Q: What chemical problem does this site on a bacterial mRNA interferase pose?

A: A binder has to satisfy charged and oily groups side by side. A glutamate-rich helix lies near a loop bearing lysine, methionine, tyrosine and proline, and the chain ends in a partly polar tail.

Q: The target sequence is: MTAVYLRRDVVDVILDPRVGSEQKGTRPCLIVQNDVGNQYAPTTIVVPFTDLKNVKKMYPTLVKVDAGEGGLALDSAALCAQIVTIDKSRIKKKRGTVSETTMEEIEEALKISLDLH

The starting minibinder is: NLEEEIEKLFIEAGRRYLKKNGLPGPSSPLEIARVALRMVRRVRRELHREMERADARGDDEEHDALYEIFRLLNRVRQRLERRIRRLAAQAQ

Here is the predicted structure of the unmutated complex.
């Protein structure tokens, strides 16, 4: 009955903190939290996507993801420096799942962003 | 090709590191590859910090040059990860 969103899922998330901005503040995000947390916690951890056209300079914390992958409509960049914990009620639907190869690149970018070894 | 040559350099650095700092006896190819991967990741983190410094100076040419090196080392990292997966499978 309740959908379970898993690591590597691309989901629509309401990120706008303002009340009444539903649908207008919706952005595609990648779930990066472990799946035990995704199953049992009231929250999850996401990284937002942006349209690749909005990227002025490439950085080590950005990961390009082609249109079509994960259900993304546009060539996109995952913003791995913008790690956000959200209440699961802010997830509106799943678009798809990114490949394991893409997830490996995301993981490398997260390590760089957080200065992990 | 250049990526292969760079991979070989990191593998050799890993071999030397383990010879100097490891347990007695020969190091396995898997152990060596894992050290090489750690070294590549360290250099990639340093490149990120240098790109932040370039951006603070407004030096777009330096930023772009550092990013190209970062991309090259990402391909070297990918080669090492494939090597590690292959070596780990052979050990099973």
């Amino acid at each position: 009955m309740t959908a379970v969103y898993l690591r590597r899922d691309v989901v629509d998330v309401i990120l706008d903190p303002r009340v009444g901005s539903e649908q207008k503040g919706t952005r595609p995000c990648l779930i990066v939290q472990n799946d035990v947390g995704n199953q049992y916690a009231p929250t999850t951890i996401v990284v937002p996507f942006t349209d690749l056209k909005n990227v002025k300079k490439m950085y080590p914390t950005l990961v390009k993801v082609d249109a079509g992958e994960g259900g993304l409509a546009l060539d996109s960049a995952a913003l791995c420096a913008q790690i956000v914990t959200i209440d699961k009620s802010r997830i509106k639907k799943k678009r798809g799942t990114v490949s394991e190869t893409t997830m490996e690149e995301i993981e490398e970018a997260l390590k760089i962003s957080l200065d992990l070894h | 090709n250049l990526e292969e040559e760079i991979e070989k350099l990191f593998i050799e650095a890993g071999r030397r590191y383990l010879k100097k700092n490891g347990l007695p006896g020969p190091s396995s190819p898997l152990e060596i590859a894992r050290v090489a991967l750690r070294m590549v990741r360290r250099v990639r983190r340093e490149l990120h910090r240098e790109m932040e410094r370039a951006d603070a100076r407004g030096d777009d040419e330096e930023h772009d040059a550092l990013y190209e090196i970062f991309r090259l080392l990402n391909r070297v990292r990918q080669r090492l990860e494939r090597r590690i997966r292959r070596l780990a499978a052979q050990a099973q």

What kind of evidence is there?

A: All structures and outcomes here are computed, with binding judged from modelled complexes rather than measured.

Q: Which way does affinity move with the binder substitutions Arg41Gln, Met51Ile and His63Tyr?

A: Sharply downward, in the prediction. At the start, Arg41 and Met51 in the binder's second helix meet the target's Glu108 and Pro60, respectively. His63, in the third helix, rests against target Lys57 and Tyr59 and hydrogen-bonds to the Met58 backbone. The mutant cannot be placed reliably, so the cause is unclear.

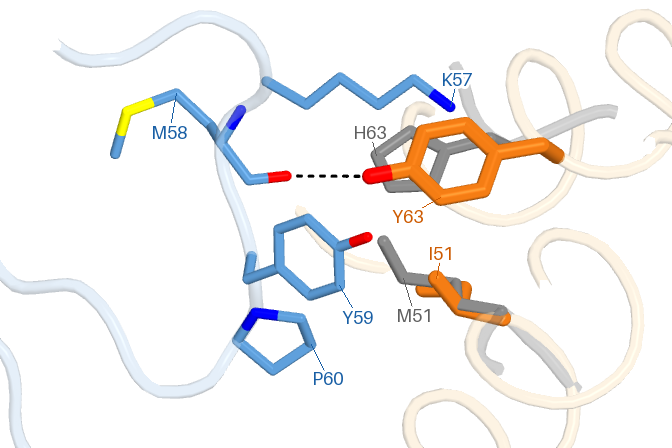
His63Tyr and Met51Ile beside target Lys57, Met58, Tyr59 and Pro60, with old side chains gray, new ones orange and target residues blue. In every panel, a dashed line is a polar contact in that particular model; the text follows the consensus of the predictions, so the two can differ.

Q: Gain, loss or no change from Arg45Asn, Met51Ile and Phe70Tyr?

A: A large predicted gain, making this the best design so far. Asn45 trades arginine's contact with target His117 for a hydrogen bond to the Leu116 backbone, and binder Arg42 now meets His117. Ile51 reaches target Tyr59 as well as Pro60, while Tyr70 still covers Pro60 and Ile112. The fit may be closer, but the three substitutions share the credit.

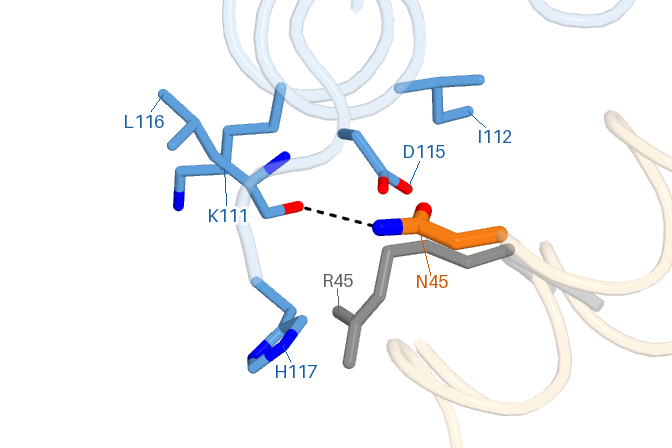
Arg45Asn beside target Lys111, Ile112, Asp115, Leu116 and His117.

Q: Imagine that design with Arg42Lys and His63Tyr. How would its affinity compare?

A: Lower, by prediction. Lys42 still touches target His117, and Tyr63 keeps histidine's loop contacts. Binder Glu81 comes near the like-charged target Glu104, which may cost something.

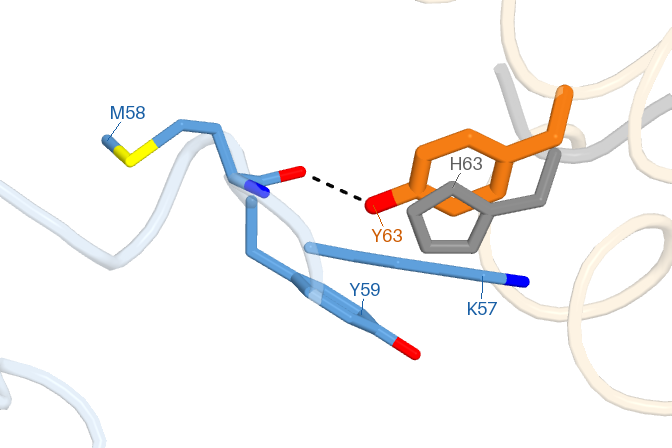
His63Tyr beside target Lys57, Met58 and Tyr59.

Q: Where do Ser28Pro, Asn45Arg and Gln78Arg take affinity?

A: Downward, as modelled. Binder loop position 28 has no lasting target contact either way. Arg45 swaps the Leu116 backbone bond for target Asp115 and His117, and Arg78 turns a hydrogen bond with target Glu105 into a salt bridge. However, binder Arg42 loses His117 and binder Asn74 loses Glu105, so the arginines may be displacing their neighbours.

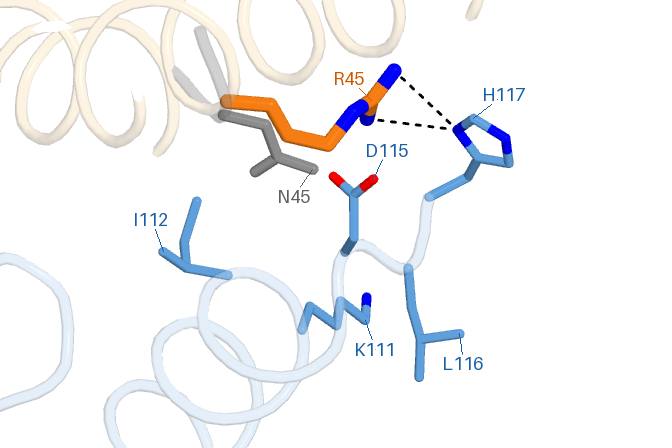
Asn45Arg beside target Lys111, Ile112, Asp115, Leu116 and His117.

Q: Is it gain, loss or no change for His63Tyr with Arg85Lys?

A: A large predicted loss. Tyr63 keeps the loop contacts, and Lys85 forms a salt bridge with target Glu104, which arginine only grazed. The contacts don't explain this, though every mutant with the bulkier Tyr63 has fared poorly.

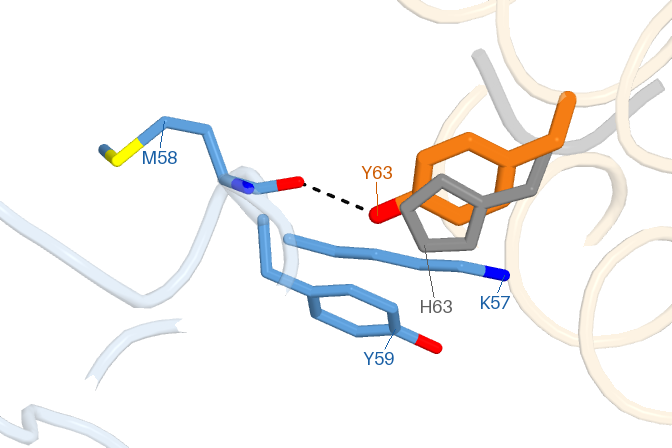
His63Tyr beside target Lys57, Met58 and Tyr59.

Q: Suppose only Asn45Arg and Gln78Arg are made. How does that compare with the best design so far?

A: Predicted affinity is lower, so the earlier drop did not require Pro28. Arg45 retains the bond to target Leu116 this time, and Arg78 pairs with Glu105, but binder Arg42 and Asn74 again lose their partners.

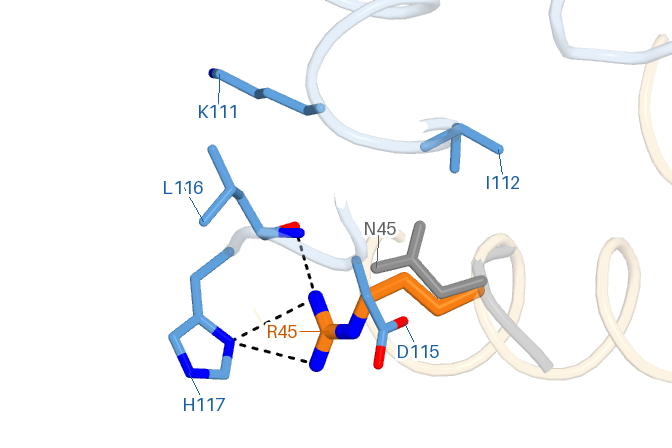
Asn45Arg beside target Lys111, Ile112, Asp115, Leu116 and His117.

Q: Which direction for Asn74Gln with Gln78Arg?

A: Downward, the prediction says. Arg78 bridges to target Glu105, but Gln74 merely brushes Glu105 and Glu108. The extra methylene may spoil the geometry of asparagine's hydrogen bond to Glu105.

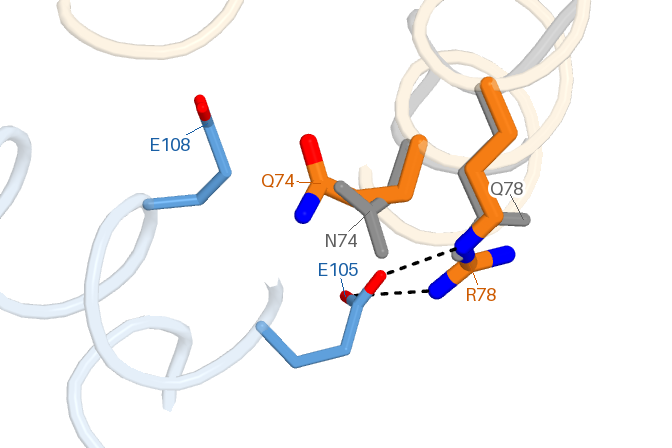
Asn74Gln and Gln78Arg beside target Glu105 and Glu108.

Q: Do Arg41Gln, Arg42Ser and Tyr70Met bring gain, loss or no change?

A: A large computed loss, with no dependable binding arrangement. They remove the charge facing target Glu108, a long side chain against His117, and the ring over Pro60 and Ile112. Any of these could matter.

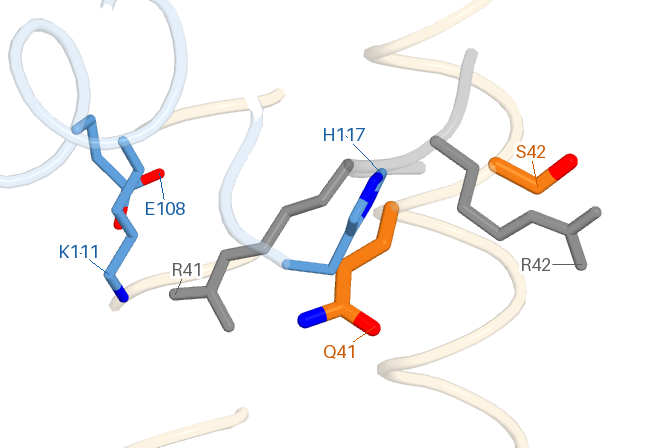
Arg41Gln and Arg42Ser beside target Glu108, Lys111 and His117.

Q: Picture the best design so far with Arg42Met and Asp60Glu. How would it compare?

A: Comparable in predicted affinity, so neither is kept. Met42 still lies against target His117, suggesting that this contact needs no charge. Binder Glu60 preserves the salt bridge to target Lys57 and also leans against it.

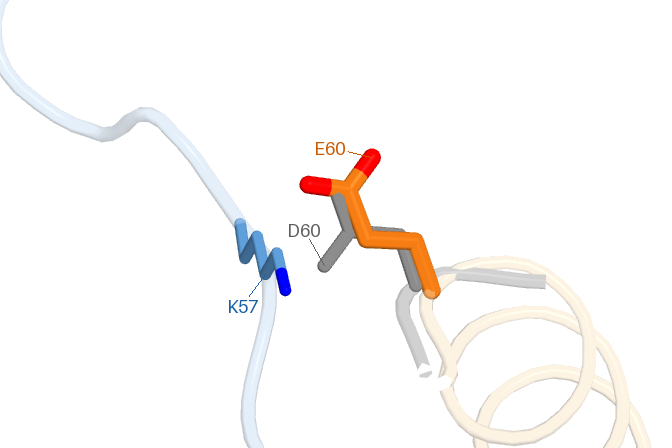
Asp60Glu beside target Lys57.

Q: Which way does affinity go with Tyr70Phe, Glu81Leu and Arg85Asn?

A: It stays put in the model, and none is carried forward. Phe70 covers target Pro60 and Ile112 without a hydroxyl. Leu81 removes a negative charge near target Glu108, while Asn85 gives up a faint contact with Glu104. Small effects may cancel.

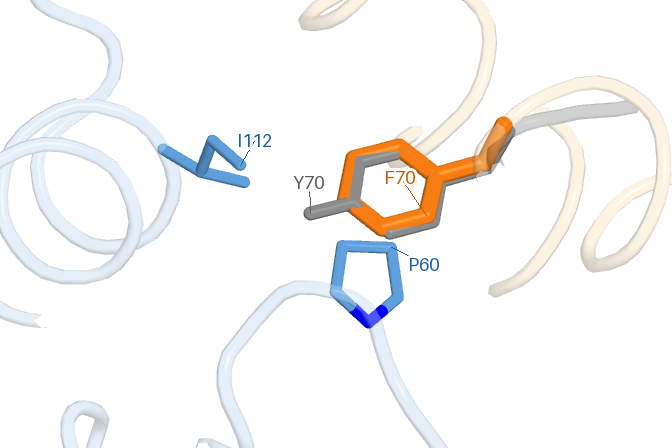
Tyr70Phe beside target Pro60 and Ile112.

Q: Gain, loss or no change from Arg44His and Tyr70Phe?

A: No predicted change, so the pair is left out. His44 loses the salt bridge to target Glu108 but still touches Ile112, and Phe70 keeps its partners. New contacts from binder Asn45 to target Asp115 and binder His48 to target Thr61 may compensate.

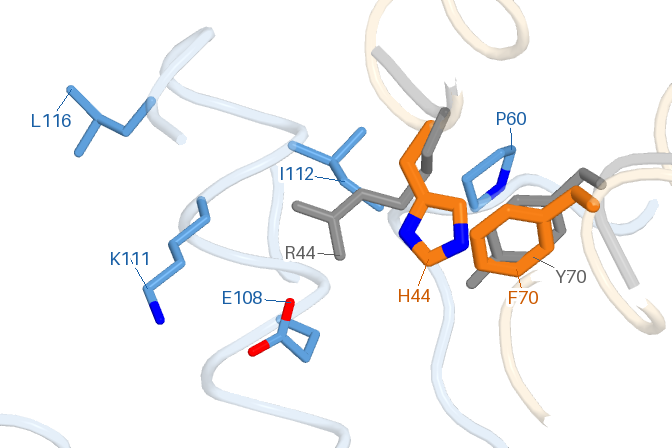
Arg44His and Tyr70Phe beside target Pro60, Glu108, Lys111, Ile112 and Leu116.

Q: How would a version with His63Trp and Arg85Phe compare?

A: Far lower in predicted affinity, and its placement is uncertain. Arg85 hardly reached target Glu104, whereas His63 fitted against the Lys57 to Tyr59 stretch. Crowding there by tryptophan is a plausible, unproven cause.

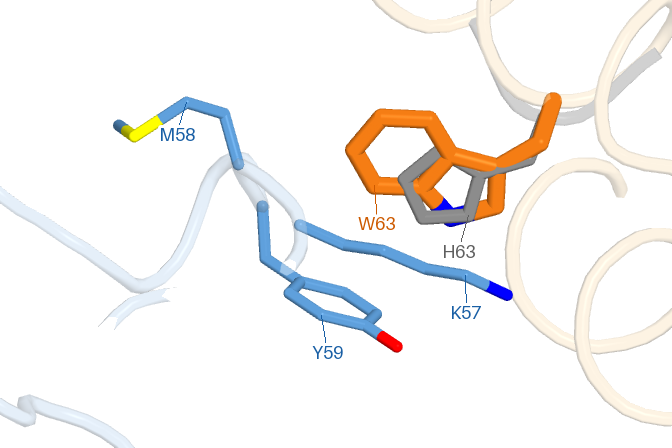
His63Trp, laid onto the earlier design's pose, beside target Lys57, Met58 and Tyr59.

Q: In which direction do Arg41Gln and His48Asn move affinity?

A: Steeply downward, as computed. Gln41 loses the salt bridge and only skims target Glu108, Lys111 and His117. Asn48 still meets target Pro60 and Ile112, but binder Tyr70 loses Ile112 and Asn74 loses Glu105. Every Gln41 mutant has dropped sharply, suggesting that Arg41 is an anchor, though it never changes alone.

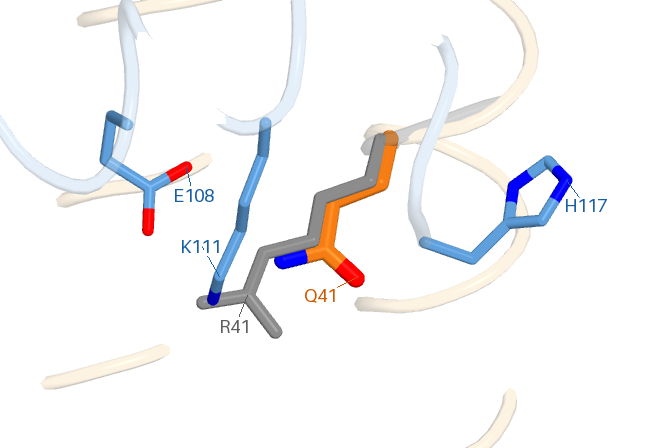
Arg41Gln beside target Glu108, Lys111 and His117.

Q: Gain, loss or no change with Arg44Tyr and Tyr70Phe?

A: No change is predicted, and neither is kept. Tyr44 replaces the salt bridge to target Glu108 with a hydrogen bond and stays against Ile112. Phe70 keeps its contacts, while binder Arg42 and Asn45 lose theirs with the target's tail. Position 44 seems to manage without a charge.

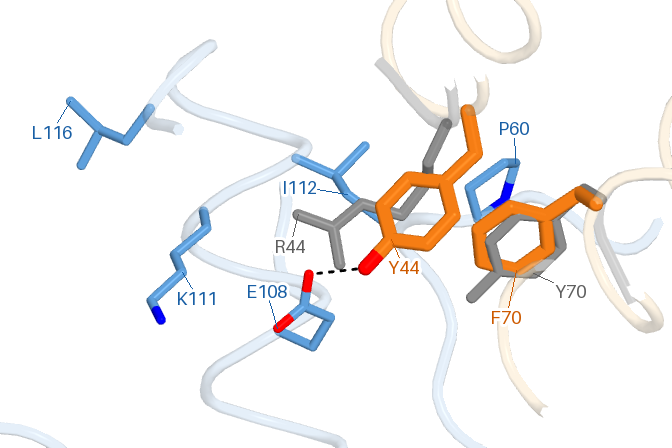
Arg44Tyr and Tyr70Phe beside target Pro60, Glu108, Lys111, Ile112 and Leu116.

Q: Imagine Asp55Glu and Arg77Met in the best design so far. Where would affinity stand?

A: Much lower, by prediction, without a trustworthy complex. Asp55 bonded to target Lys57 and Tyr59, and Arg77 paired with Glu105 and Glu108. Lengthening one and neutralizing the other may loosen both regions.

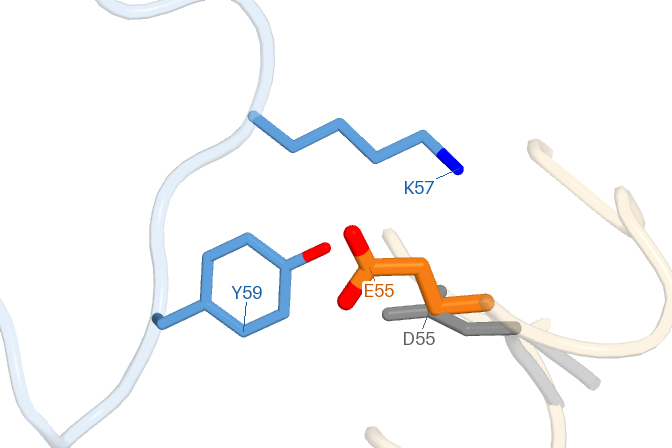
Asp55Glu, laid onto the earlier design's pose, beside target Lys57 and Tyr59.

Q: Which way with His48Val and Asp55Met?

A: Downward, in the model. Val48 still touches target Pro60 and Ile112. Met55 lies against Tyr59 but loses aspartate's polar bonds, and binder Asp60 also lets go of target Lys57. Binder Glu52 picks up Tyr59 and the tail contacts shift, but leaving Lys57 unpaired probably costs more.

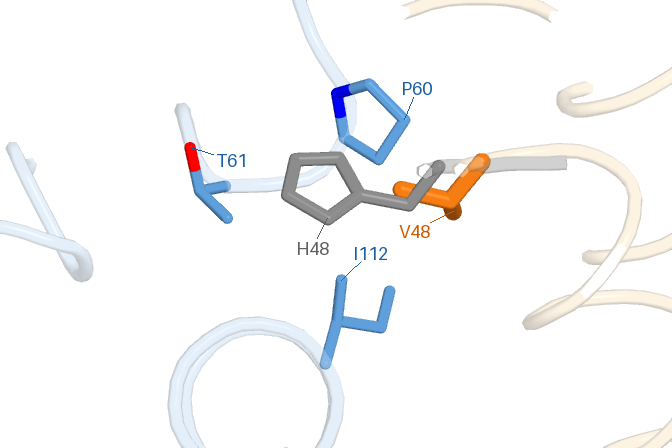
His48Val beside target Pro60, Thr61 and Ile112.

Q: Do Tyr70Phe and Glu81Ser give a gain, a loss or no change?

A: A predicted gain, and this becomes the best design so far. Phe70 keeps target Pro60 and Ile112, while Ser81 removes the like charge near Glu108. Binder Arg77 gains a salt bridge to target Glu104, and Arg41 settles against Lys111. Other Phe70 mutants came out level, which points toward serine. The Leu81 mutant was level too, so removing the charge may not be everything.

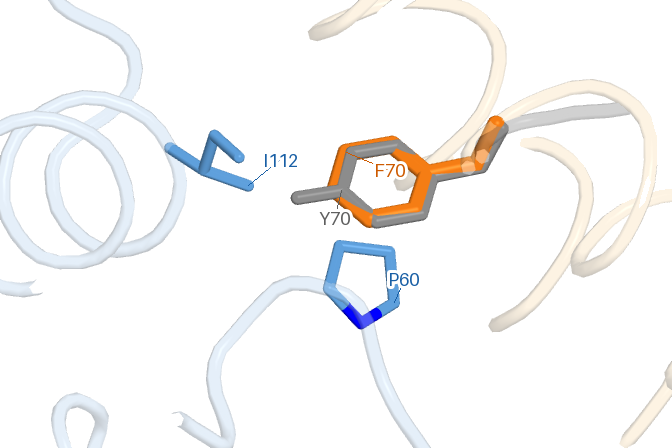
Tyr70Phe beside target Pro60 and Ile112.

Q: Suppose that design also has Met39Gly and Gln78Arg. How would it compare?

A: Higher in predicted affinity, so both are kept. Position 39, in the second helix, makes no persistent target contact before or after. Arg78 replaces a hydrogen bond to target Glu105 with a salt bridge, and binder Asn74 keeps its own bond there. Earlier Arg78 mutants lost that bond and fared worse, so context seems to matter, and an indirect effect of Gly39 remains possible.

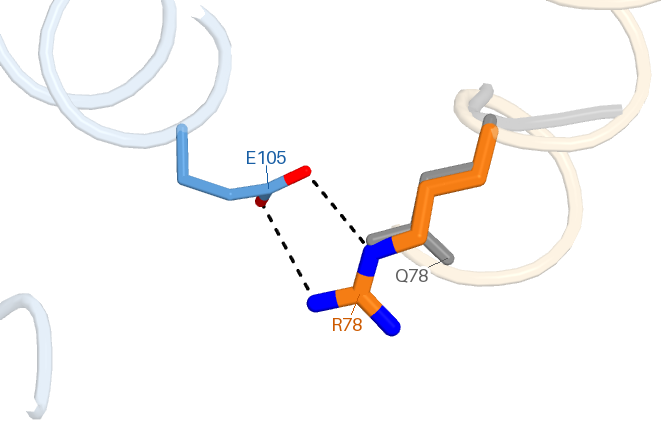
Gln78Arg beside target Glu105.

Q: Which design is best overall?

A: That last mutant, predicted to bind far better than the start. It carries Met39Gly, Arg45Asn, Met51Ile, Gln78Arg and Glu81Ser, with Phe70 restored.

Its sequence is: NLEEEIEKLFIEAGRRYLKKNGLPGPSSPLEIARVALRGVRRVRNELHREIERADARGDDEEHDALYEIFRLLNRVRRRLSRRIRRLAAQAQ

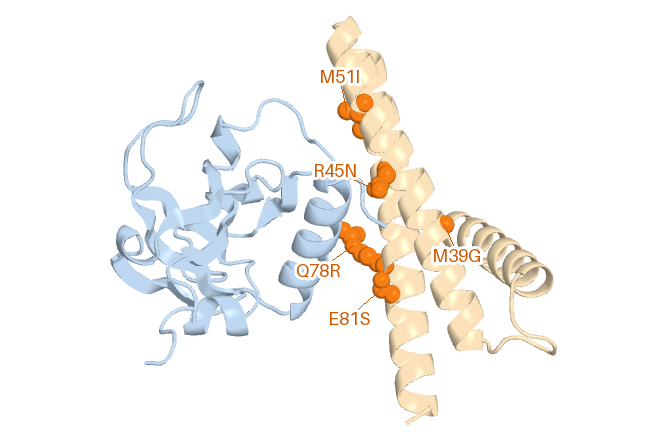
The final complex, with the target pale blue, the binder pale orange and side chains that differ from the start as orange spheres.

Q: What does this target want from a binder?

A: The predictions favor positive and polar side chains facing its acidic helix: binder Arg41 at Glu108, Arg77 at Glu104 and Glu105, Asn74 and Arg78 at Glu105, and Ser81 hydrogen-bonding to Glu104. Binder His48, Ile51, Tyr67 and an aromatic ring at 70 cover the oily patch around target Tyr59, Pro60 and Ile112. Binder Asp55 and an acid at 60 pair with target Lys57, with His63 alongside, while Asn45 and Arg49 hold the tail at Leu116 and Asp115. Binder positions 42 and 44 appear more tolerant.

Though substitutions always come in groups, the predictions argue against larger rings at binder position 63, neutralizing Arg41 or Arg77, replacing Asp55, placing an acid near the target's glutamates, and adding salt bridges that cost neighbouring contacts.